Reading side-chain swaps in a minibinder against a PII-like signaling protein

A glycine ends one helix of the target site, and with no side chain to cover it, the backbone there lies open to a partner. The target is a PII-like signaling protein from Paraburkholderia, possibly a single domain of it, and its partner here is a 94-residue minibinder.

Target sequence: MMKGYQLTFYTEQNKRHGHQTVVECLLSIAKVVGIHGATVVAAAEGVGHAGARHAARFFELADQPFQVIFAVTEGEAEALLEAVRAGNVPVFYTRCPIEFGLLGEHADTKHPVRR

Starting binder sequence: SVDMSVKLKDKGKTYDVTLKPDGSVVVKYDGKTVNVPKSNVDEPLIYDDDNKTITYVMRLRMKDGDEDISLIVIVKRPRDSDKLEPVFLKRQKN

Co-folded model of the target and the binder:
């Protein structure tokens, strides 16, 4: 059992940052900062609840909402967020304290092995 | 080209990080010097911000005494300069 954070980034399937999507940027950054046992990225349906007229119309017509979710230690969270900031990736996020871990005979490994 | 050096901090400890042209990295801290060979430097993520600055996001795999650790190192430089500016360093136990 480890302590850390759930980091959730809220974006859209085709939202771009430079020549990459925001999703691609987040995954590339996670890889470089050494996040290997992170939660699988989930595509979620949702309604953007923005007060801005532009945001509401955009969500309804153009693009599927995506969430990119990581379960990370405090140090991994700091590194991921600093790298996202340094890359100027514009993305909304939440950070929630959690306990997390792998159950079974690999519970103490930081880099879980697939069976 | 030339060595590029920068000082970065984590938890009050200062790390002197030198990026060498051959892709290896020299890290100095607590009176120690660690030579991180290129094979232990994960392929850096490189961002070019409006052709003005280049940002490097790096992971260095090394030993600290008996511990295997990683240093996550984020630095910037102006495109026309070899002067590194510190952004972030974090020591992680592997």
């Amino acid at each position: 059992m480890m302590k850390g954070y759930q980091l959730t980034f809220y974006t859209e399937q085709n939202k771009r940052h430079g020549h990459q999507t925001v999703v691609e940027c987040l995954l590339s950054i996670a890889k470089v900062v050494g996040i290997h046992g992170a939660t699988v990225v989930a595509a979620a349906e949702g309604v953007g609840h923005a007060g801005a007229r532009h945001a509401a119309r955009f969500f309804e017509l153009a693009d599927q909402p995506f969430q990119v979710i990581f379960a990370v230690t405090e140090g991994e969270a700091e590194a991921l967020l600093e790298a996202v900031r340094a890359g100027n990736v514009p993305v909304f996020y939440t950070r929630c304290p959690i306990e997390f871990g792998l159950l079974g005979e690999h519970a103490d490994t930081k880099h879980p092995v697939r069976r | 080209s030339v060595d590029m050096s920068v000082k970065l901090k984590d938890k009050g400890k200062t790390y002197d990080v030198t990026l060498k042209p051959d892709g290896s990295v020299v890290v100095k801290y607590d009176g120690k010097t660690v030579n991180v060979p290129k094979s232990n430097v994960d392929e850096p993520l490189i961002y070019d911000d409006d052709n003005k600055t280049i940002t490097y996001v790096m992971r260095l795999r090394m030993k600290d005494g008996d511990e295997d650790i990683s240093l996550i190192v984020i630095v910037k430089r102006p495109r026309d300069s070899d002067k590194l500016e510190p952004v972030f360093l974090k020591r992680q136990k592997n």

That glycine is target Gly87. The starting binder lays strands 5 to 8 across two helical stretches of the target, one bearing Ser28, Ile29, Val32 and Val33, the other running from Glu78 to Gly87. Each variant is made from the best design so far, the incumbent, and compared with it. All structures and changes in binding are computed, and none has been checked by experiment.

1. Suppose I72W were present. Would the design become a poorer binder? Prediction: Yes, a much poorer one. Binder Ile72, on strand 7, rests against target Val33. With tryptophan there, the binder has no reliable modelled placement, which suggests that the large ring does not fit the space. The starting design remains the incumbent.

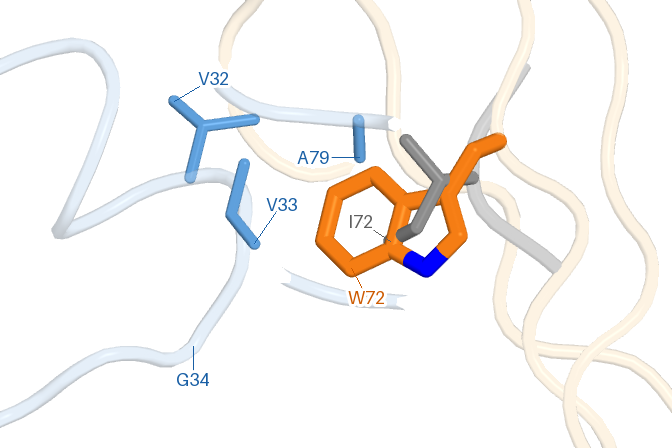
I72W near target Val32, Val33 and Ala79, with the old side chain in gray, the new one in orange and target residues in blue. The close-ups each come from a single predicted structure, whose polar contacts are dashed; only those that persist from model to model count as bonds in the text.

2. Would I74V be a step backward? Prediction: Yes, binding worsens. Binder Ile74, on strand 7, reaches target Glu82 and Ala83, whereas valine, one carbon smaller, keeps only Ala83. In this pose the extra reach seems useful, and the swap is dropped.

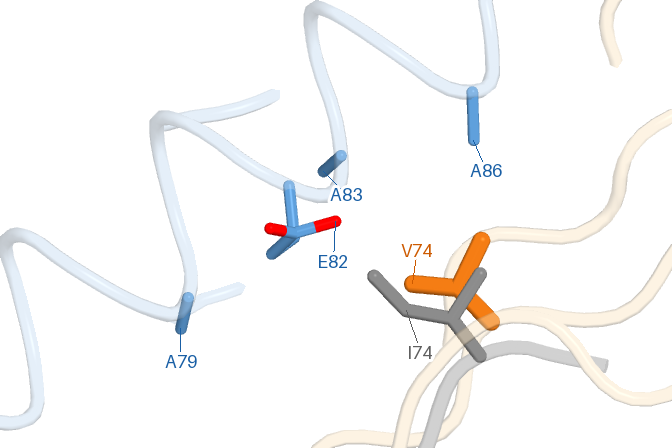
I74V beside target Ala79, Glu82, Ala83 and Ala86.

3. Assuming the D42E variant were built, would it beat the incumbent at binding the target? Prediction: Most likely, yes. Neither aspartate nor glutamate at this strand 5 position holds a steady contact with the target. Elsewhere, binder Arg59 gains a hydrogen bond to the backbone of target Val32 and settles against target Val33, while binder Val57 loses its contact with Val32. The benefit of the longer acid thus appears indirect. D42E is carried forward.

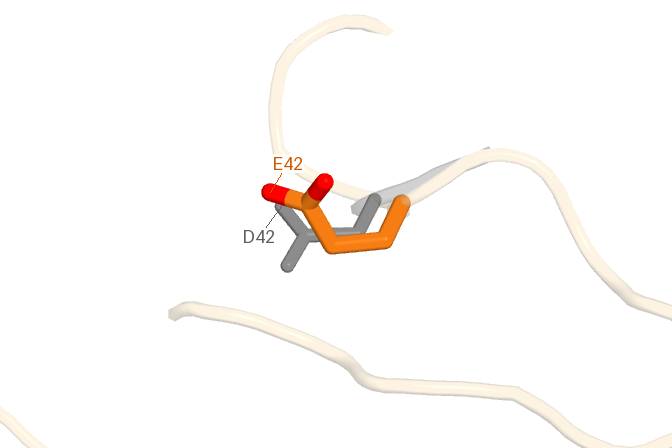
D42E, with no target residue near enough to be drawn.

4. Does Y29F help or hurt? Prediction: Neither. Binder Tyr29 sits on strand 3 and makes no lasting target contact, and neither does phenylalanine. The missing hydroxyl apparently matters little to the interface, and the incumbent keeps its tyrosine.

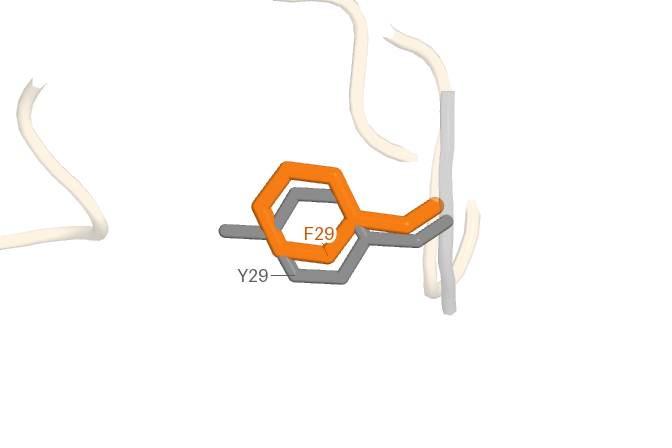
Y29F, with no target residue within drawing range.

5. Suppose F88N were present. Would binding be poorer? Prediction: Yes, far poorer. On strand 8, binder Phe88 covers target Glu78, Ala79 and Glu82, but asparagine meets only Glu82. A broad ring can lie over an alanine and the carbon stems of glutamates, a job that a small polar amide probably cannot do. Binder Arg59 also loses its hydrogen bond to target Val32, and binder Ile72 leaves target Ala79, although binder Gln92 gains a hydrogen bond to the backbone of target Val33. The phenylalanine stays.

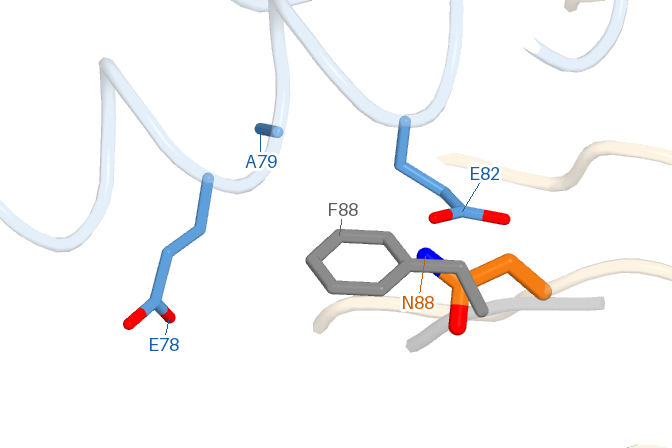
F88N beside target Glu78, Ala79 and Glu82.

6. Would Y47H/M58I be a step backward? Prediction: Yes, binding weakens. Binder Tyr47, on strand 5, lies against target Ile29 and Gly87, and the smaller histidine retains only Gly87. Binder position 58, on strand 6, just grazes target Val32 with either side chain. Among other changes, binder Val57 replaces Leu45 against target Val32, and binder Thr55 gains a hydrogen bond to the backbone of target Ala86. Reduced cover of target Ile29 is a plausible cause, but the swaps are not separated. Neither is kept.

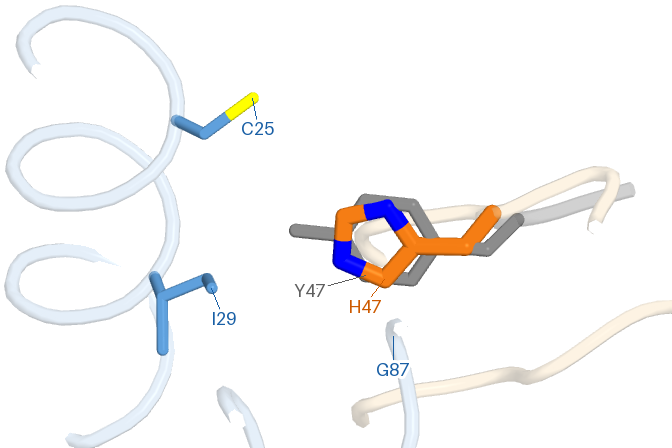
Y47H beside target Cys25, Ile29 and Gly87.

7. Assuming the S39K/L45K variant were built, would it beat the incumbent? Prediction: Probably not; they would be even. Binder position 39, in a loop, has no steady target contact before or after. On strand 5, binder Leu45 packs against target Ser28, Ile29 and Val32, while lysine instead forms a hydrogen bond to target Gln20. Binder Tyr47 also picks up target Val89, and binder Lys76 meets target Ala86. These gains may offset the lost packing. The incumbent stands.

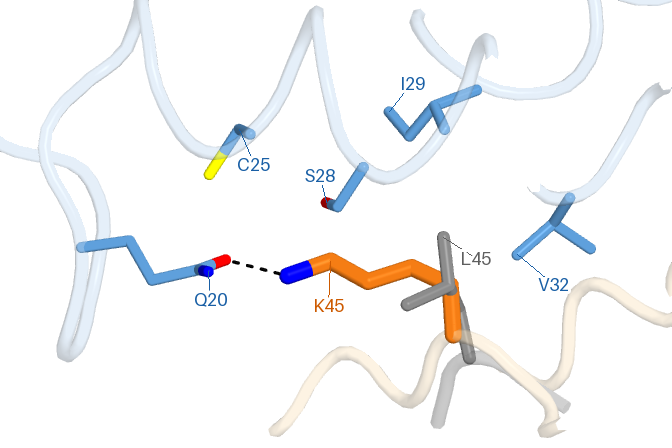
L45K among target Gln20, Ser28, Ile29 and Val32.

8. Does V57A help or hurt? Prediction: It hurts badly. Binder Val57, on strand 6, sits against target Ala83, whereas alanine only brushes target Val32. Binder Arg59 loses its hydrogen bond to target Val32 and its contacts with target Val33 and Gly34, though binder Val87 gains target Ala86. Trimming the valine seems to underfill the interface and unsettle a neighbor, so the swap is dropped.

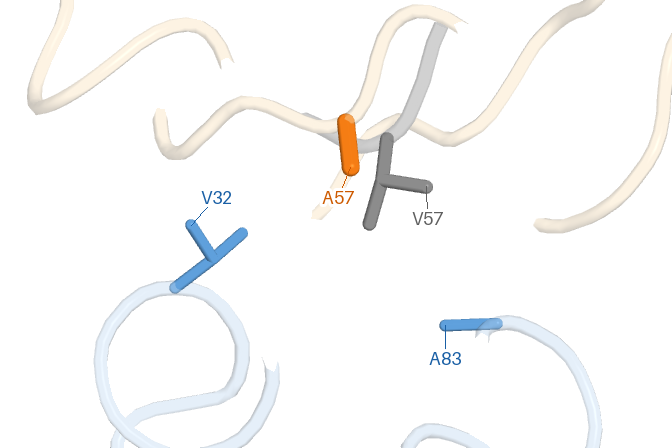
V57A beside target Val32 and Ala83.

9. Suppose E43S/V57Y were present. Would the design become a poorer binder? Prediction: Yes, a much poorer one. Binder Glu43, on strand 5, scarcely reaches target Val32, while binder Val57 rests on target Ala83. The variant has no dependable pose from which to read new contacts. Crowding by tyrosine is a reasonable guess, but E43S may contribute. Both are set aside.

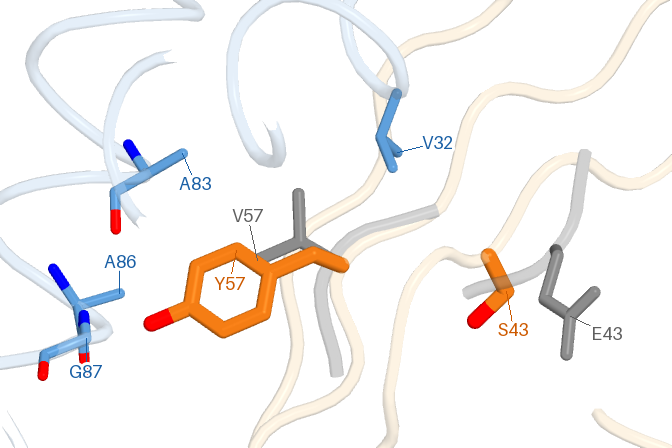
E43S/V57Y laid onto the earlier design's pose, near target Val32, Ala83, Ala86 and Gly87.

10. Would T55E be a step backward? Prediction: Yes, binding worsens sharply. Binder Thr55, on strand 6, lies against target Ala86, and with glutamate the binder cannot be placed with confidence. A longer, charged side chain probably suits this close approach to the helix end poorly. The threonine stays.

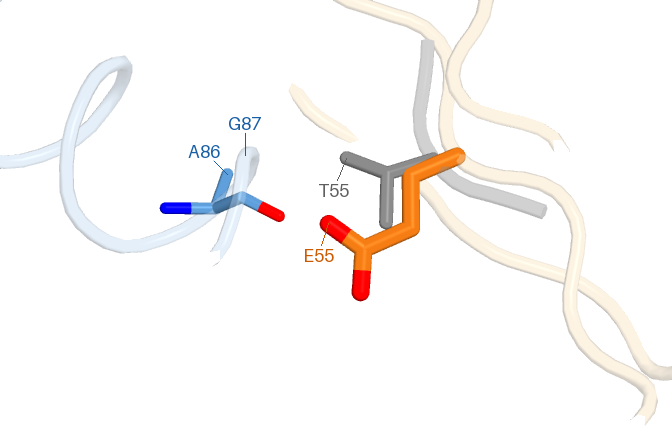
T55E beside target Ala86 and Gly87.

11. Assuming the L45V/I74V variant were built, would it beat the incumbent? Prediction: Most likely, yes. Binder position 45 gives up target Ser28, Ile29 and Val32 and merely grazes Gln20. Binder position 74 trades its packing against target Glu82 and Ala83 for faint contact with Ala83 and Ala86. The pose shifts, however, bringing binder Pro44 onto target Ser28 and Val32, and binder Ile46 onto target Ile29. Binder Tyr47 leaves target Ile29 and Gly87, and binder Arg59 leaves target Val33. Since I74V alone was harmful earlier, the gain plausibly comes from this reseating of strand 5. Both swaps are carried forward.

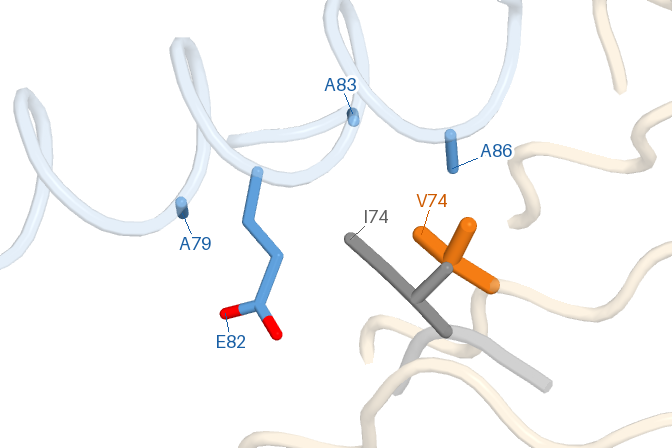
I74V near target Ala79, Glu82, Ala83 and Ala86.

12. Does I46Y/K76I help or hurt? Prediction: It hurts a great deal. Binder Ile46, on strand 5, spans target Ile29 and Gly87, while tyrosine only skims target Gln20. Binder Lys76, on strand 7, lies against target Ala86 and hydrogen bonds to its backbone. Isoleucine has no side-chain donor and hardly meets that alanine. Binder Tyr47 and Asp48 also lose target His19 and His17, respectively, although binder Phe88 and Lys90 regain target Glu78. Either swap could be responsible, and neither is kept.

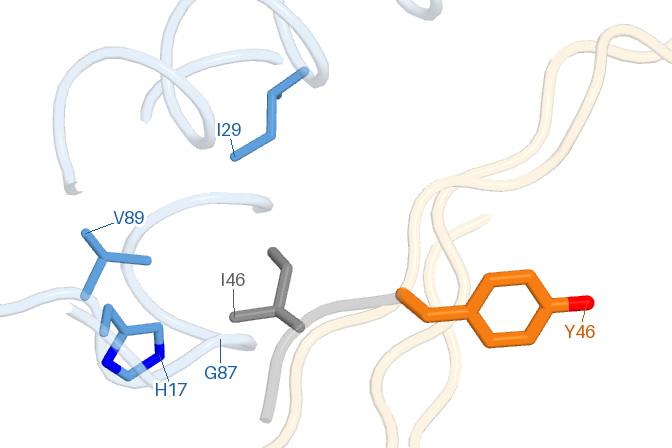
I46Y among target His17, Ile29, Gly87 and Val89.

13. Suppose V45L were present. Would binding be poorer? Prediction: Yes, far poorer. Binder Val45 only grazes target Gln20, and restoring leucine recovers target Ser28, Ile29 and Val32. The pose shifts again: binder Tyr47 returns to target Ile29 and Gly87, and binder Asp49 hydrogen bonds to target Asn88, but binder Pro44 and Ile46 lose their hold on the target's Ile29 helix. This reversal isolates position 45 and suggests that leucine, despite its own contacts, favors a less productive seating. The valine stays.

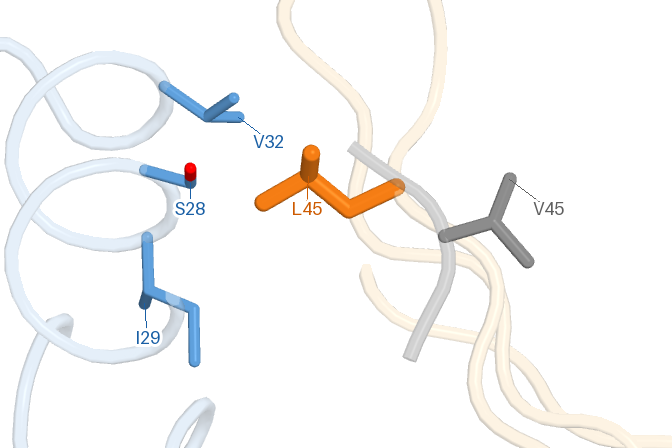
V45L beside target Ser28, Ile29 and Val32.

14. Would D48F/T55F be a step backward? Prediction: Yes, binding worsens greatly. Binder Asp48, on strand 5, touches target His17 and hydrogen bonds to target Asn88. Binder Thr55 now lies over target Ala86 and Gly87 and hydrogen bonds to the Ala86 backbone. With two phenylalanines, no trustworthy pose emerges. The rings cannot supply those bonds and may crowd the site, though the share of each is unknown. The incumbent is unchanged.

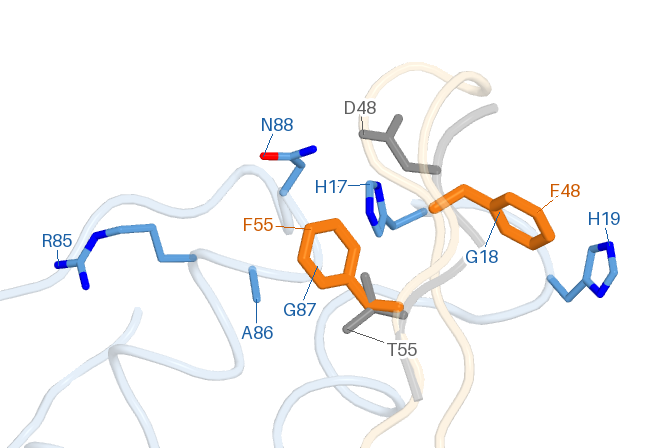
D48F/T55F laid onto the earlier design's pose, near target His17, Ala86, Gly87 and Asn88.

15. Assuming the P44L/Q92F variant were built, would it beat the incumbent? Prediction: Most likely, yes. On strand 5, binder Pro44 meets target Ser28 and Val32, while leucine meets Ser28 and Ile29. On strand 8, binder Gln92 hydrogen bonds to the backbone of target Val33, while phenylalanine lies over target Gly75 and Glu76. Binder Glu42 gains a salt bridge to target Lys31 and contact with target Val32, and binder Ile46 reaches target Cys25, though binder Phe88 loses target Ala83. Wider nonpolar cover and the new charge pair may explain the gain, but neither swap can be credited alone. Both are carried forward.

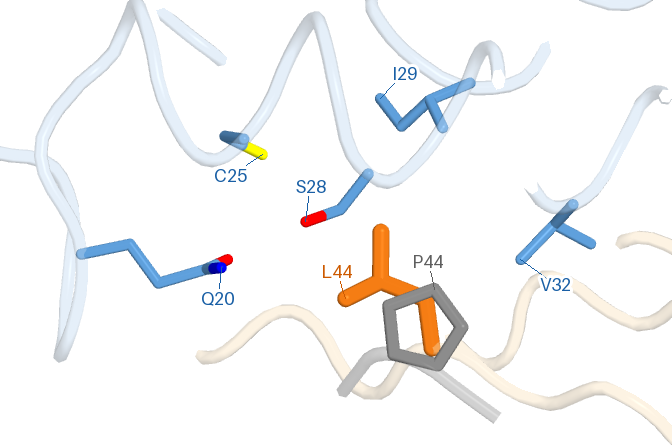
P44L near target Cys25, Ser28, Ile29 and Val32.

16. Does M58Y/I72V help or hurt? Prediction: Neither. Binder position 58 still only brushes target Val32, and valine at binder position 72 keeps the contact with target Val33. Binder Phe92 gains target Ala79, while binder Glu42 loses its salt bridge to target Lys31. These changes seem to balance, and the incumbent stands.

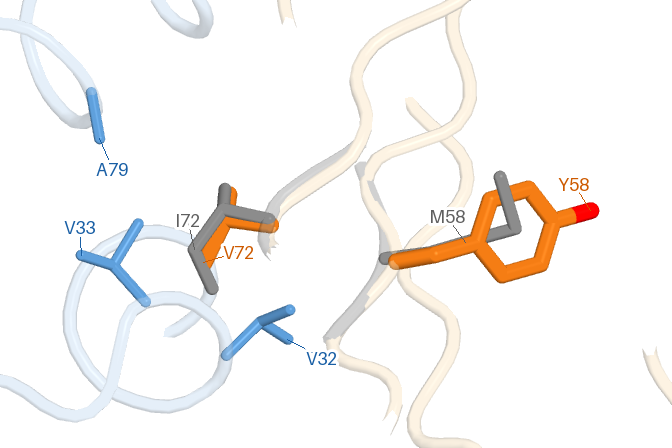
M58Y/I72V near target Val32, Val33 and Ala79.

The best design overall carries D42E/P44L/L45V/I74V/Q92F. It is predicted to bind far better than the start, and its interface is modelled with confidence.

Final binder sequence: SVDMSVKLKDKGKTYDVTLKPDGSVVVKYDGKTVNVPKSNVEELVIYDDDNKTITYVMRLRMKDGDEDISLIVVVKRPRDSDKLEPVFLKRFKN

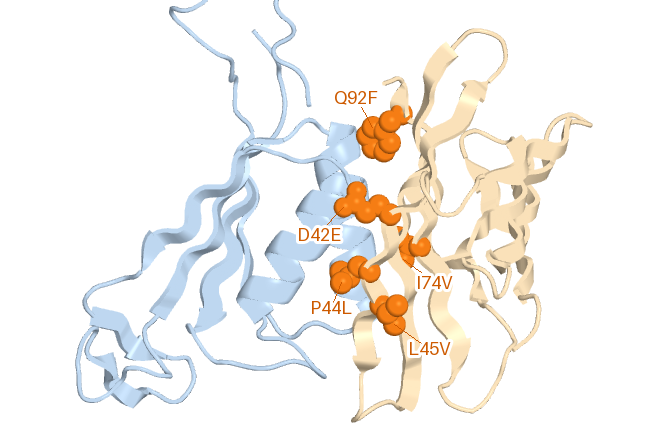
The whole final complex, with the target in pale blue, the binder in pale orange and the side chains that differ from the start as orange spheres.

For this target, the predictions favor a core of medium-sized aliphatic side chains. Binder Leu44 and Ile46 cover target Ile29, while binder Val57, Ile72 and Val74 meet the patch formed by target Val32, Val33 and Ala83. Valine is favored over leucine at binder position 45, apparently because it lets its neighbors take over the packing. Valine at position 74 is supported only alongside it.

Around that core, the favored design uses rings for broad cover, with binder Phe88 over target Glu78, Ala79 and Glu82, binder Phe92 over target Gly75 and Glu76, and binder Tyr47 against target His19. Its polar groups have specific partners. Binder Thr55 and Lys76 hydrogen bond to the backbone of target Ala86, binder Asp48 bonds to target Asn88, and binder Glu42 and Lys90 pair with target Lys31 and Glu78, respectively.

In the binder, the predictions argue against tryptophan at 72, alanine at 57, glutamate at 55 and asparagine at 88. Paired swaps add less certain warnings against aromatic rings at 46, 48, 55 and 57, and against isoleucine at 76. Overall, they favor compact side chains in the middle, preserved hydrogen bonds at the helix end, and judging each swap by how the whole sheet sits afterward.